# An antibody Fv against a Porphyromonas gulae T9SS type A sorting domain-containing protein

Target sequence: MDVTAVESGTGTSIRYEDGHLVWDEPVFSRVLLYDMQGRCVFRAETVGMNAVDLKSSLPAGIYLYRADDASGSRYSGKVNISQ

Starting Fv, with its heavy chain (HC) and light chain (LC) each numbered sequentially: VH: QVQLQQSDAELVKPGASVKISCKASGYDFTFYRMHWVKQKPEQGLEWIGYIFALRGTTKYNEKFKGKATLTADKSSSTAYMQLNSLTSEDSAVYFCKMNYALYWGQGTTLTVSS VL: DIVMTQSQKFMSTSLGNRVSVTCKASQNVRNLLAWFQQKPGQSPKTLIYSATTRNSGVPDRFTGSGSGTDFTLTINNVQSEDLAEYFCQQGFSSPKTFGGGTKLEIK

Computed backbone of the complex, before any changes:
């Protein structure tokens, strides 16, 4: 309850867990990952979801995510994909 | 097409327990929270809680802690709600719902009668 | 707990008119707001999610607007089948609370 309300972008950071991207509140309609060269390496439609399976074998490392909500607001951050 | 098929109506005595099922189809069950809602004719809608089957995590409305227990079976795409120590106040229609907002099950009527 | 207030319990209108059902949250719920329609004896049906997005199969005469704390469901060109109760629910903070409902009558 209280923890999800403390951040700018509040309760909406995307995390990596065991082959999935996971987030607390189901706010995103679309999630993308970019490598450090700016290439889009993952894209999913995510309406109503709290997780998505990466399925693809992405090399371990730092990736940038972009997530859009239904109103067109954009969220971004970093995820560290581990093996 | 998304479908949430709930188990049949129950008529039970006070003090008993019941387990209501909600079988999901038409989407990937593990990537959405499954919510549960109670509706009484004169008291409106109350959120009971959710289960996130992918992680096995739950969140409960404090009002229903100890009353309701939420579980899920990923292999059958089925969510369950067990209600314990039933009283007449538990008589209601109970719904499962995909996400907080997307699709509703058909409802399961629970009648607790002495 | 976030209190969701639907200030009008009953509304009356005529066929073809436009009506607006309001819902106010006691705290910012961003766009995590849904509108449901419930006809007597039936389960609720989702009309709008994410404050403004129509669910699949919902006629375009239903529109949602607002964000944050003030939300509106607008029904244009009201039809006889719109006789129902309308509820809002916030999905931002647990417990995921509902509004008290607004019954729409058609005269």
């Amino acid at each position: 309850m209280d923890v999800t309300a403390v951040e700018s972008g509040t309760g909406t950071s995307i995390r990596y867990e065991d082959g999935h991207l996971v987030w607390d509140e189901p706010v995103f309609s679309r999630v993308l990952l970019y490598d450090m060269q700016g290439r889009c390496v993952f894209r999913a439609e995510t309406v109503g979801m709290n997780a998505v399976d990466l399925k693809s074998s992405l090399p371990a490392g730092i990736y940038l995510y972009r997530a859009d909500d239904a109103s067109g607001s954009r969220y971004s951050g970093k995820v560290n994909i581990s093996q | 097409q998304v479908q949430l098929q709930q188990s049949d109506a129950e008529l039970v005595k006070p003090g008993a327990s019941v387990k209501i099922s909600c079988k999901a189809s038409g989407y990937d069950f593990t990537f959405y929270r499954m919510h549960w809602v109670k509706q009484k004719p004169e008291q409106g809608l109350e959120w009971i809680g959710y289960i996130f089957a992918l992680r096995g995590t739950t969140k409960y409305n404090e009002k229903f802690k100890g009353k309701a227990t939420l579980t899920a079976d990923k292999s059958s795409s089925t969510a369950y709600m067990q209600l314990n120590s039933l009283t007449s106040e538990d008589s209601a229609v109970y719904f499962c719902k995909m996400n907080y907002a997307l699709y509703w099950g058909q409802g399961t009527t629970l009648t607790v009668s002495s | 707990d976030i209190v969701m207030t639907q200030s009008q319990k009953f509304m009356s209108t005529s066929l073809g008119n436009r009506v607006s059902v309001t819902c106010k949250a006691s705290q910012n719920v961003r766009n995590l707001l849904a509108w449901f329609q419930q006809k007597p004896g039936q389960s609720p049906k989702t009309l709008i999610y994410s404050a403004t997005t129509r669910n699949s199969g919902v006629p375009d005469r239903f529109t949602g607007s607002g964000s944050g704390t003030d939300f509106t469901l607008t029904i244009n060109n009201v039809q006889s089948e719109d006789l129902a109760e309308y509820f809002c629910q916030q999905g931002f903070s647990s417990p995921k609370t509902f509004g008290g409902g607004t019954k729409l009558e058609i005269k």

All structures and binding outcomes described here were predicted by computation rather than measured.

## The heavy-chain loops and CDR-L1

The first trial changed HC phenylalanine 52 to leucine and HC arginine 55 to tyrosine, which together were expected to lower affinity. In CDR-H2, HC Leu52 still lay against the target's Asn50. HC Arg55 had formed a salt bridge with target Glu17 while sitting near the like-charged Arg15; tyrosine instead rested on Glu17 and hydrogen-bonded to its backbone. Neither replacement could be blamed individually, and the starting design remained the baseline.

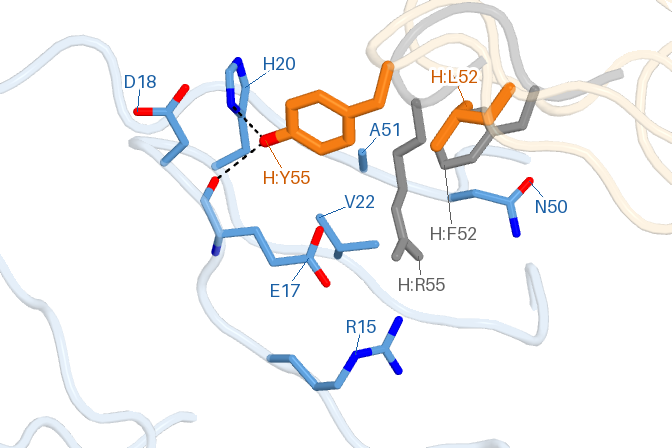
HC phenylalanine 52 to leucine and arginine 55 to tyrosine near target Arg15, Glu17 and Asn50, with old side chains gray, new ones orange and target residues blue. Here and below, any dashes link polar atoms that lie close in one sampled model; the text goes by what most predictions agree on, which may be fewer bonds.

With HC tyrosine 32 to glutamate and LC leucine 32 to lysine, the binder was predicted to fall far behind the baseline. The tyrosine had covered target Gly48 and Met49, and the leucine Val27. The variant had no reliable docking, plausibly because charges are costly to bury against nonpolar surfaces.

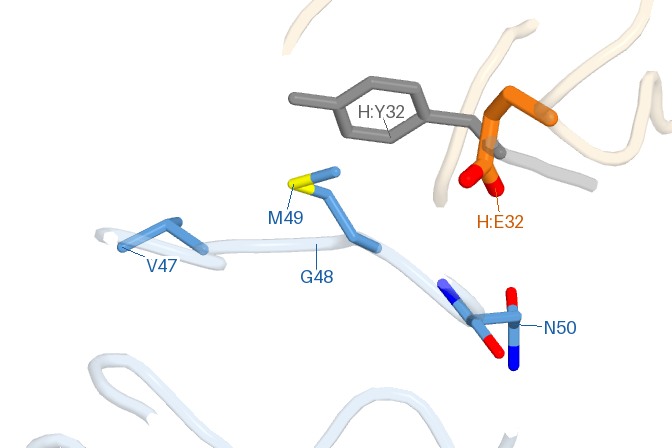
HC tyrosine 32 to glutamate, laid onto the earlier pose, beside target Gly48 and Met49.

Introduced together, HC arginine 33 to lysine and HC asparagine 99 to arginine were a predicted setback. HC Arg33 had paired with target Glu25, hydrogen-bonded to the Asp24 backbone and lain against Asn50, while HC Asn99 bonded to the Gly48 backbone. The variant's placement was uncertain. Lysine offers fewer hydrogen-bond donors than arginine, and arginine might have crowded position 99.

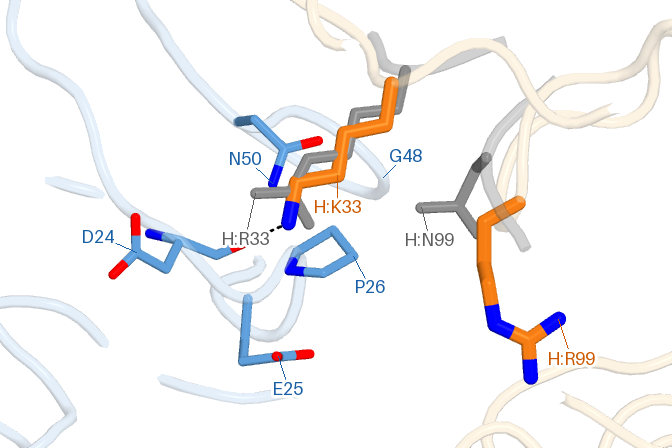
HC arginine 33 to lysine and asparagine 99 to arginine near target Asp24, Glu25 and Gly48.

Changing HC arginine 33 to aspartate and LC arginine 30 to glycine was expected to reduce affinity sharply. No dependable pose emerged. Aspartate would face the target's acidic Asp24 and Glu25, a likely repulsion, but glycine also removed the side chain that had packed and hydrogen-bonded with target Tyr75.

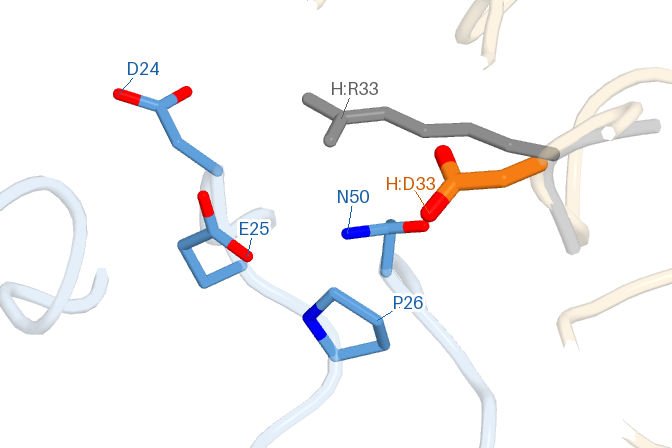
HC arginine 33 to aspartate near target Asp24 and Glu25.

## The Val47–Met49 loop and the target strands

Carrying HC leucine 102 to asparagine, the binder was predicted to underperform the baseline. This CDR-H3 leucine had only grazed target Val47 and Gly48, yet the variant could not be placed with confidence. So light a contact hardly explained the loss; perhaps the leucine also supported its own loop.

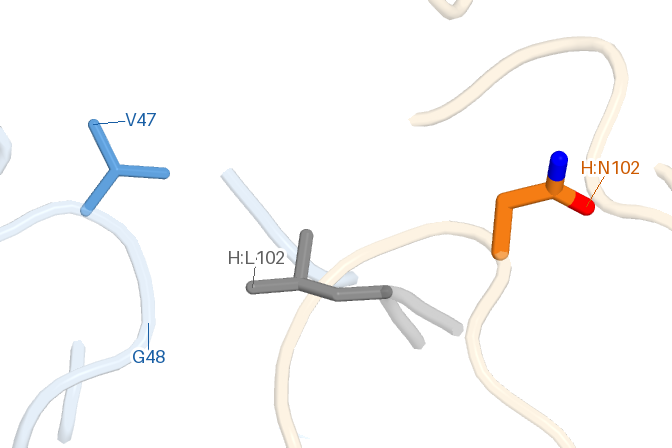
HC leucine 102 to asparagine beside target Val47 and Gly48.

HC arginine 55 to methionine was a neutral change for predicted binding and was not adopted. Methionine lay against target Glu17 without the salt bridge, but also without a positive charge near Arg15. The lost attraction and lost repulsion may have roughly cancelled.

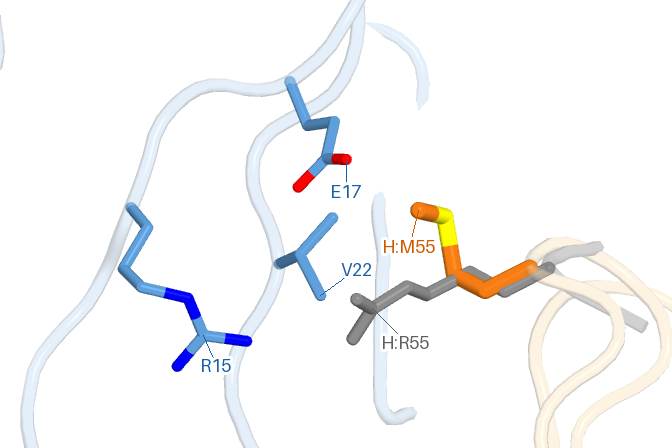
HC arginine 55 to methionine near target Arg15 and Glu17.

HC tyrosine 32 to histidine was expected to weaken binding greatly. The model no longer settled on a pose. Since this replacement came alone, it suggested that target Gly48 and Met49 needed tyrosine's broad ring more than a smaller, more polar one, consistent with the earlier glutamate result.

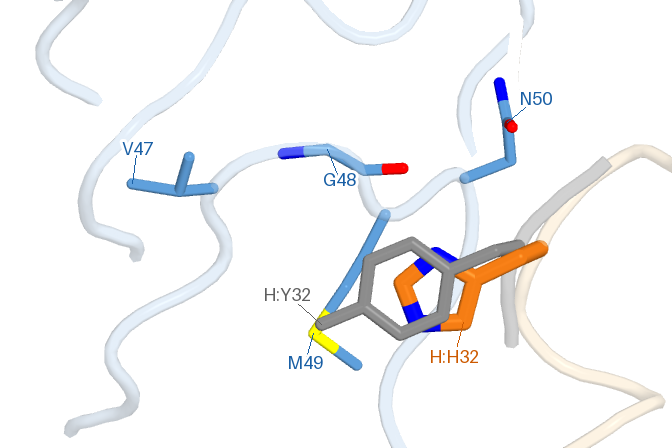
HC tyrosine 32 to histidine beside target Gly48 and Met49.

With HC leucine 54 to valine, the binder was predicted to outbind the baseline, and this design replaced it. Leucine had leaned on target His20, whereas valine merely brushed His20, Val22 and Ala51. The gains lay elsewhere: HC Phe31 added a backbone hydrogen bond to target Ala51 and contact with Val52, and HC Phe52 reached Ala51. The shorter side chain may have let its neighbors settle closer.

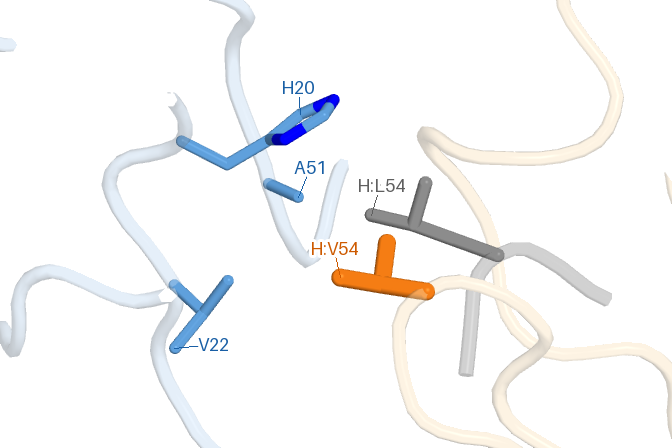
HC leucine 54 to valine near target His20, Val22 and Ala51.

## From the Asp24–Val27 loop to His20

Introduced into this binder, HC arginine 33 to threonine with LC lysine 96 to tyrosine was a major predicted setback. In the baseline, the arginine formed a salt bridge with target Asp24 and the lysine with Glu25. The variant had no trustworthy pose, probably because both acids were left without their partners.

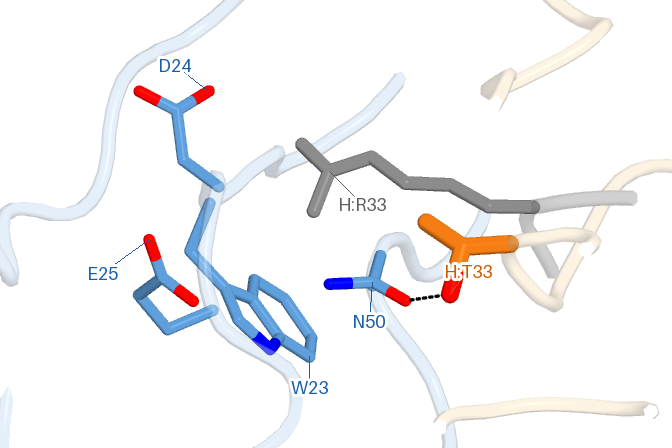
HC arginine 33 to threonine near target Asp24 and Glu25.

LC leucine 32 to phenylalanine was expected to cost a great deal of affinity. Leucine had fitted against target Pro26 and Val27, and with phenylalanine the docking became uncertain. Taken with the earlier lysine variant, this suggested that the site needed a nonpolar side chain of the right size and shape.

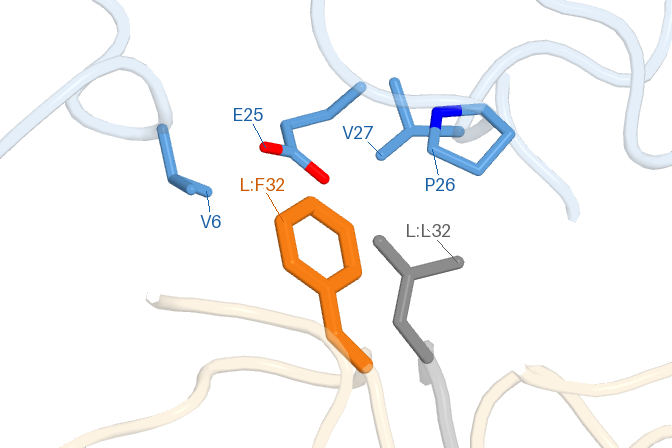
LC leucine 32 to phenylalanine beside target Pro26 and Val27.

With HC phenylalanine 31 to leucine and HC valine 54 to leucine, the binder was predicted to surpass the baseline, and both were carried forward. HC Leu31 kept contact with target Met49 and Ala51 and the backbone bond to Asn50, but gave up Val52, Asp53 and the backbone bond to Ala51. HC Leu54 returned to His20, HC Arg33 gained a backbone bond to Asn50, and HC Tyr100 left Pro26.

Because position 54 had reverted, this design differed from the start only by HC Leu31, which could therefore take credit for the net gain. Perhaps shortening either position 31 or 54 eased crowding near target His20.

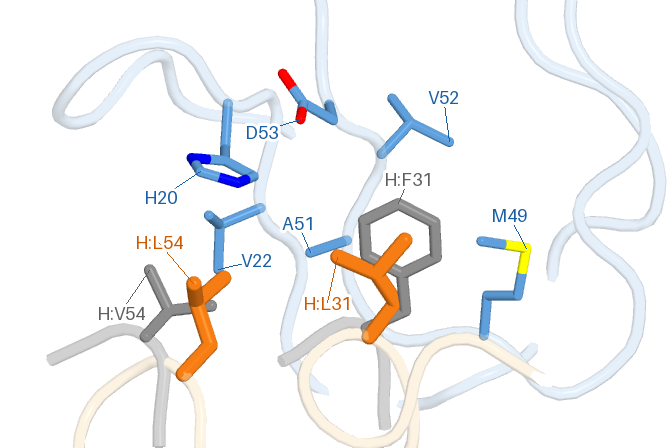
HC phenylalanine 31 to leucine and valine 54 to leucine near target His20, Met49 and Ala51.

## CDR-H3, the light chain and the facing loops

Together, HC alanine 101 to leucine and LC threonine 53 to valine were a predicted improvement and entered the baseline. Neither old residue had touched the target consistently. HC Leu101 now skimmed target Pro26 and Gly48, and LC Val53 skimmed Ala70. HC Asn99 traded its packing on Gly48 for Pro26 and added a hydrogen bond to Asn50, while HC Tyr100 regained Pro26. CDR-H3 seemed better seated, though the credit could not be divided.

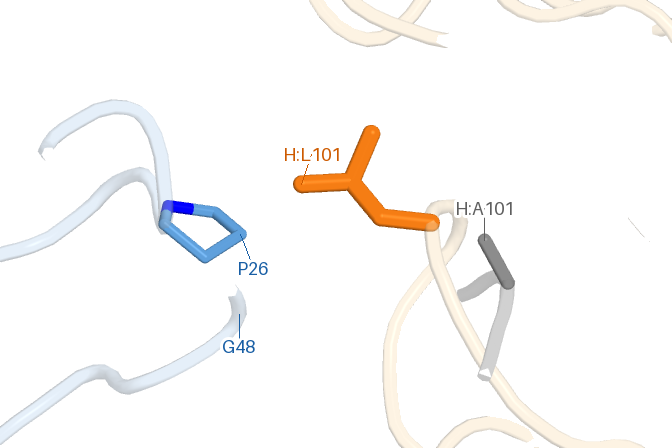
HC alanine 101 to leucine near target Pro26 and Gly48.

Changing HC leucine 101 to valine and LC tyrosine 49 to aspartate was expected to lower affinity steeply. Valine lost the light contacts with target Pro26 and Gly48, and aspartate lost the framework tyrosine's contact with Val47. Both side chains were shorter and may have left nonpolar surface uncovered.

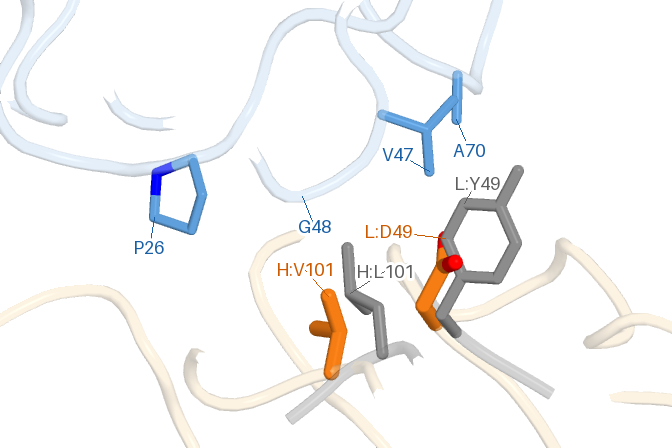
HC leucine 101 to valine and LC tyrosine 49 to aspartate near target Pro26, Val47 and Gly48.

With HC arginine 33 to tyrosine, the binder was predicted to trail the baseline badly. Tyrosine still lay against target Asp24 and Asn50 and hydrogen-bonded to both, while HC Phe52 shifted from Asn50 to Ala51. The salt bridges to Asp24 and Glu25 were gone, however. This lone replacement was the clearest sign that charge mattered here, although the earlier lysine pairing left open whether charge alone would suffice.

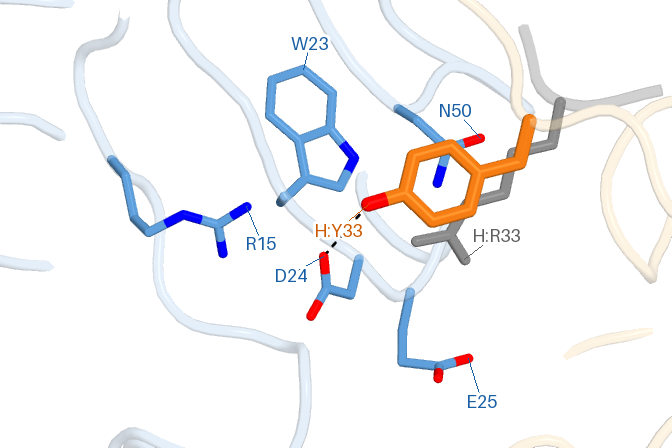
HC arginine 33 to tyrosine near target Asp24, Glu25 and Asn50.

Introduced as a pair, LC serine 50 to threonine and LC glycine 91 to arginine set predicted binding back. Their faint contacts, with target Ala70 and Glu25 respectively, disappeared. HC Arg33 also lost its salt bridge to Glu25, HC Arg55 its packing on Glu17, and LC Leu32 its contact with Val27. The added bulk may have displaced the target, and the new arginine found no steady partner.

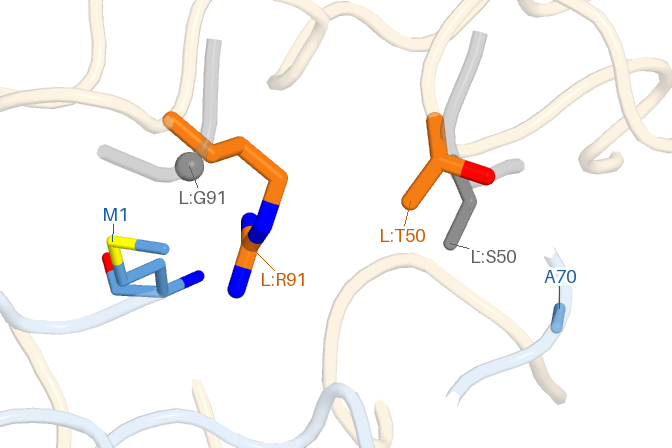
LC glycine 91 to arginine and serine 50 to threonine, with target Met1 and Ala70.

HC tyrosine 100 to asparagine with LC tyrosine 49 to phenylalanine was expected to reduce affinity. Phenylalanine preserved the contact with target Val47, but asparagine scarcely reached Pro26. Aromatic rings stack well on proline, making the loss of HC Tyr100 the likelier cause, though it was not tested alone.

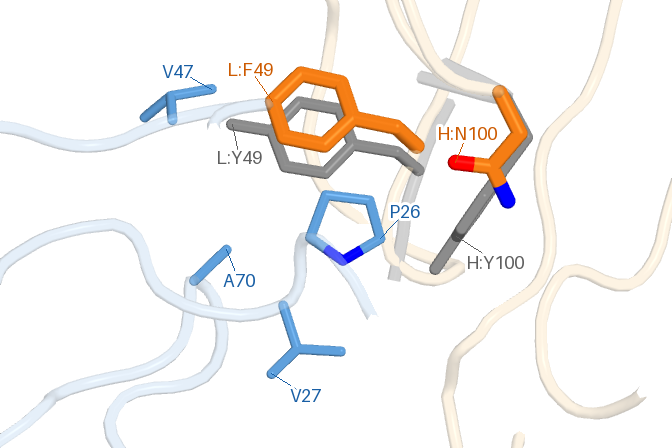
LC tyrosine 49 to phenylalanine and HC tyrosine 100 to asparagine near target Val47 and Pro26.

With HC asparagine 99 to threonine and HC leucine 101 to methionine, the binder was predicted to track the baseline closely, and neither was kept. Threonine retained the hydrogen bond to the target's Gly48 backbone and packed there, giving up Pro26 and Asn50. Methionine reached Val47, while HC Arg55 lost its packing on Glu17. Gains and losses apparently balanced.

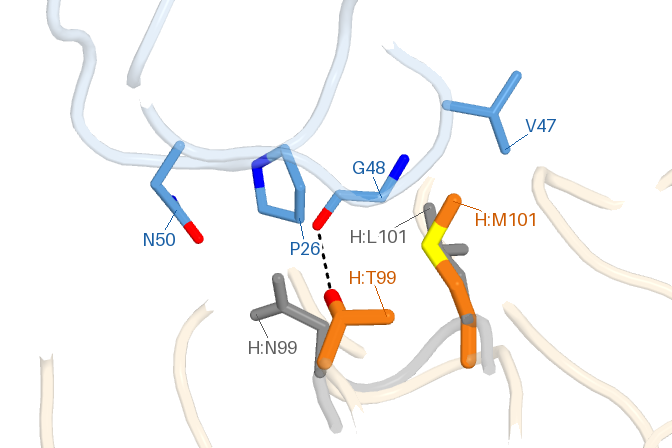
HC asparagine 99 to threonine and leucine 101 to methionine near target Pro26, Val47, Gly48 and Asn50.

In combination, HC leucine 31 to isoleucine and HC asparagine 99 to leucine were a large predicted setback. No convincing pose was found. Leucine's side chain could not supply asparagine's hydrogen bonds to target Gly48 and Asn50, and isoleucine's branch near the main chain might have disturbed position 31's backbone pairing with Asn50 and Ala51.

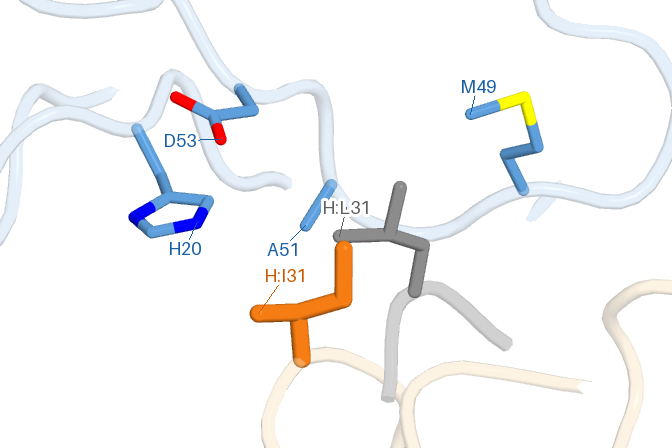
HC leucine 31 to isoleucine near target Met49 and Ala51.

## The whole interface

The best design carried HC phenylalanine 31 to leucine, HC alanine 101 to leucine and LC threonine 53 to valine. Its interface was modelled with confidence, and it was predicted to bind far better than the start.

Final sequence: VH: QVQLQQSDAELVKPGASVKISCKASGYDFTLYRMHWVKQKPEQGLEWIGYIFALRGTTKYNEKFKGKATLTADKSSSTAYMQLNSLTSEDSAVYFCKMNYLLYWGQGTTLTVSS VL: DIVMTQSQKFMSTSLGNRVSVTCKASQNVRNLLAWFQQKPGQSPKTLIYSATVRNSGVPDRFTGSGSGTDFTLTINNVQSEDLAEYFCQQGFSSPKTFGGGTKLEIK

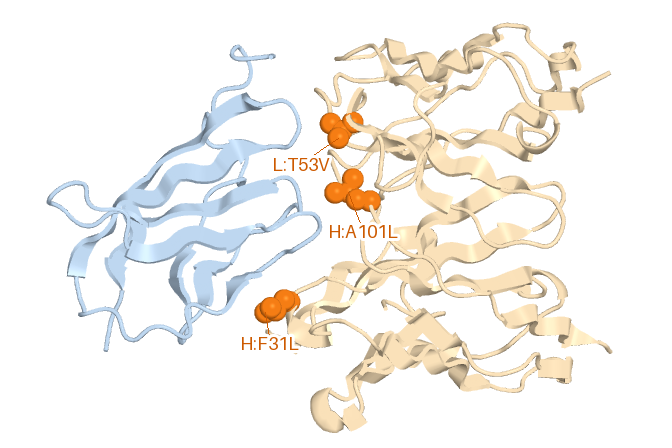
The final complex, with the target pale blue, the binder pale orange and side chains differing from the start as orange spheres.

## What the target wants

The predictions favored positive charge against the target's Asp24 and Glu25, supplied by HC Arg33 and LC Lys96. Along target Val47 to Ala51, they favored HC Leu31 with its backbone pairing, the ring of HC Tyr32, an aromatic at LC 49, leucine at HC 102, and a small hydrogen-bonding side chain at HC 99. Target Pro26 and Val27 were best covered by HC Tyr100 and LC Leu32. A longer nonpolar residue at HC 101 and valine at LC 53 helped as a pair, while HC 55 accepted arginine or methionine.

The predictions disfavored replacing HC Arg33, putting charged or small polar residues on the nonpolar contacts, and adding bulk at LC 32 or, less certainly, LC 91.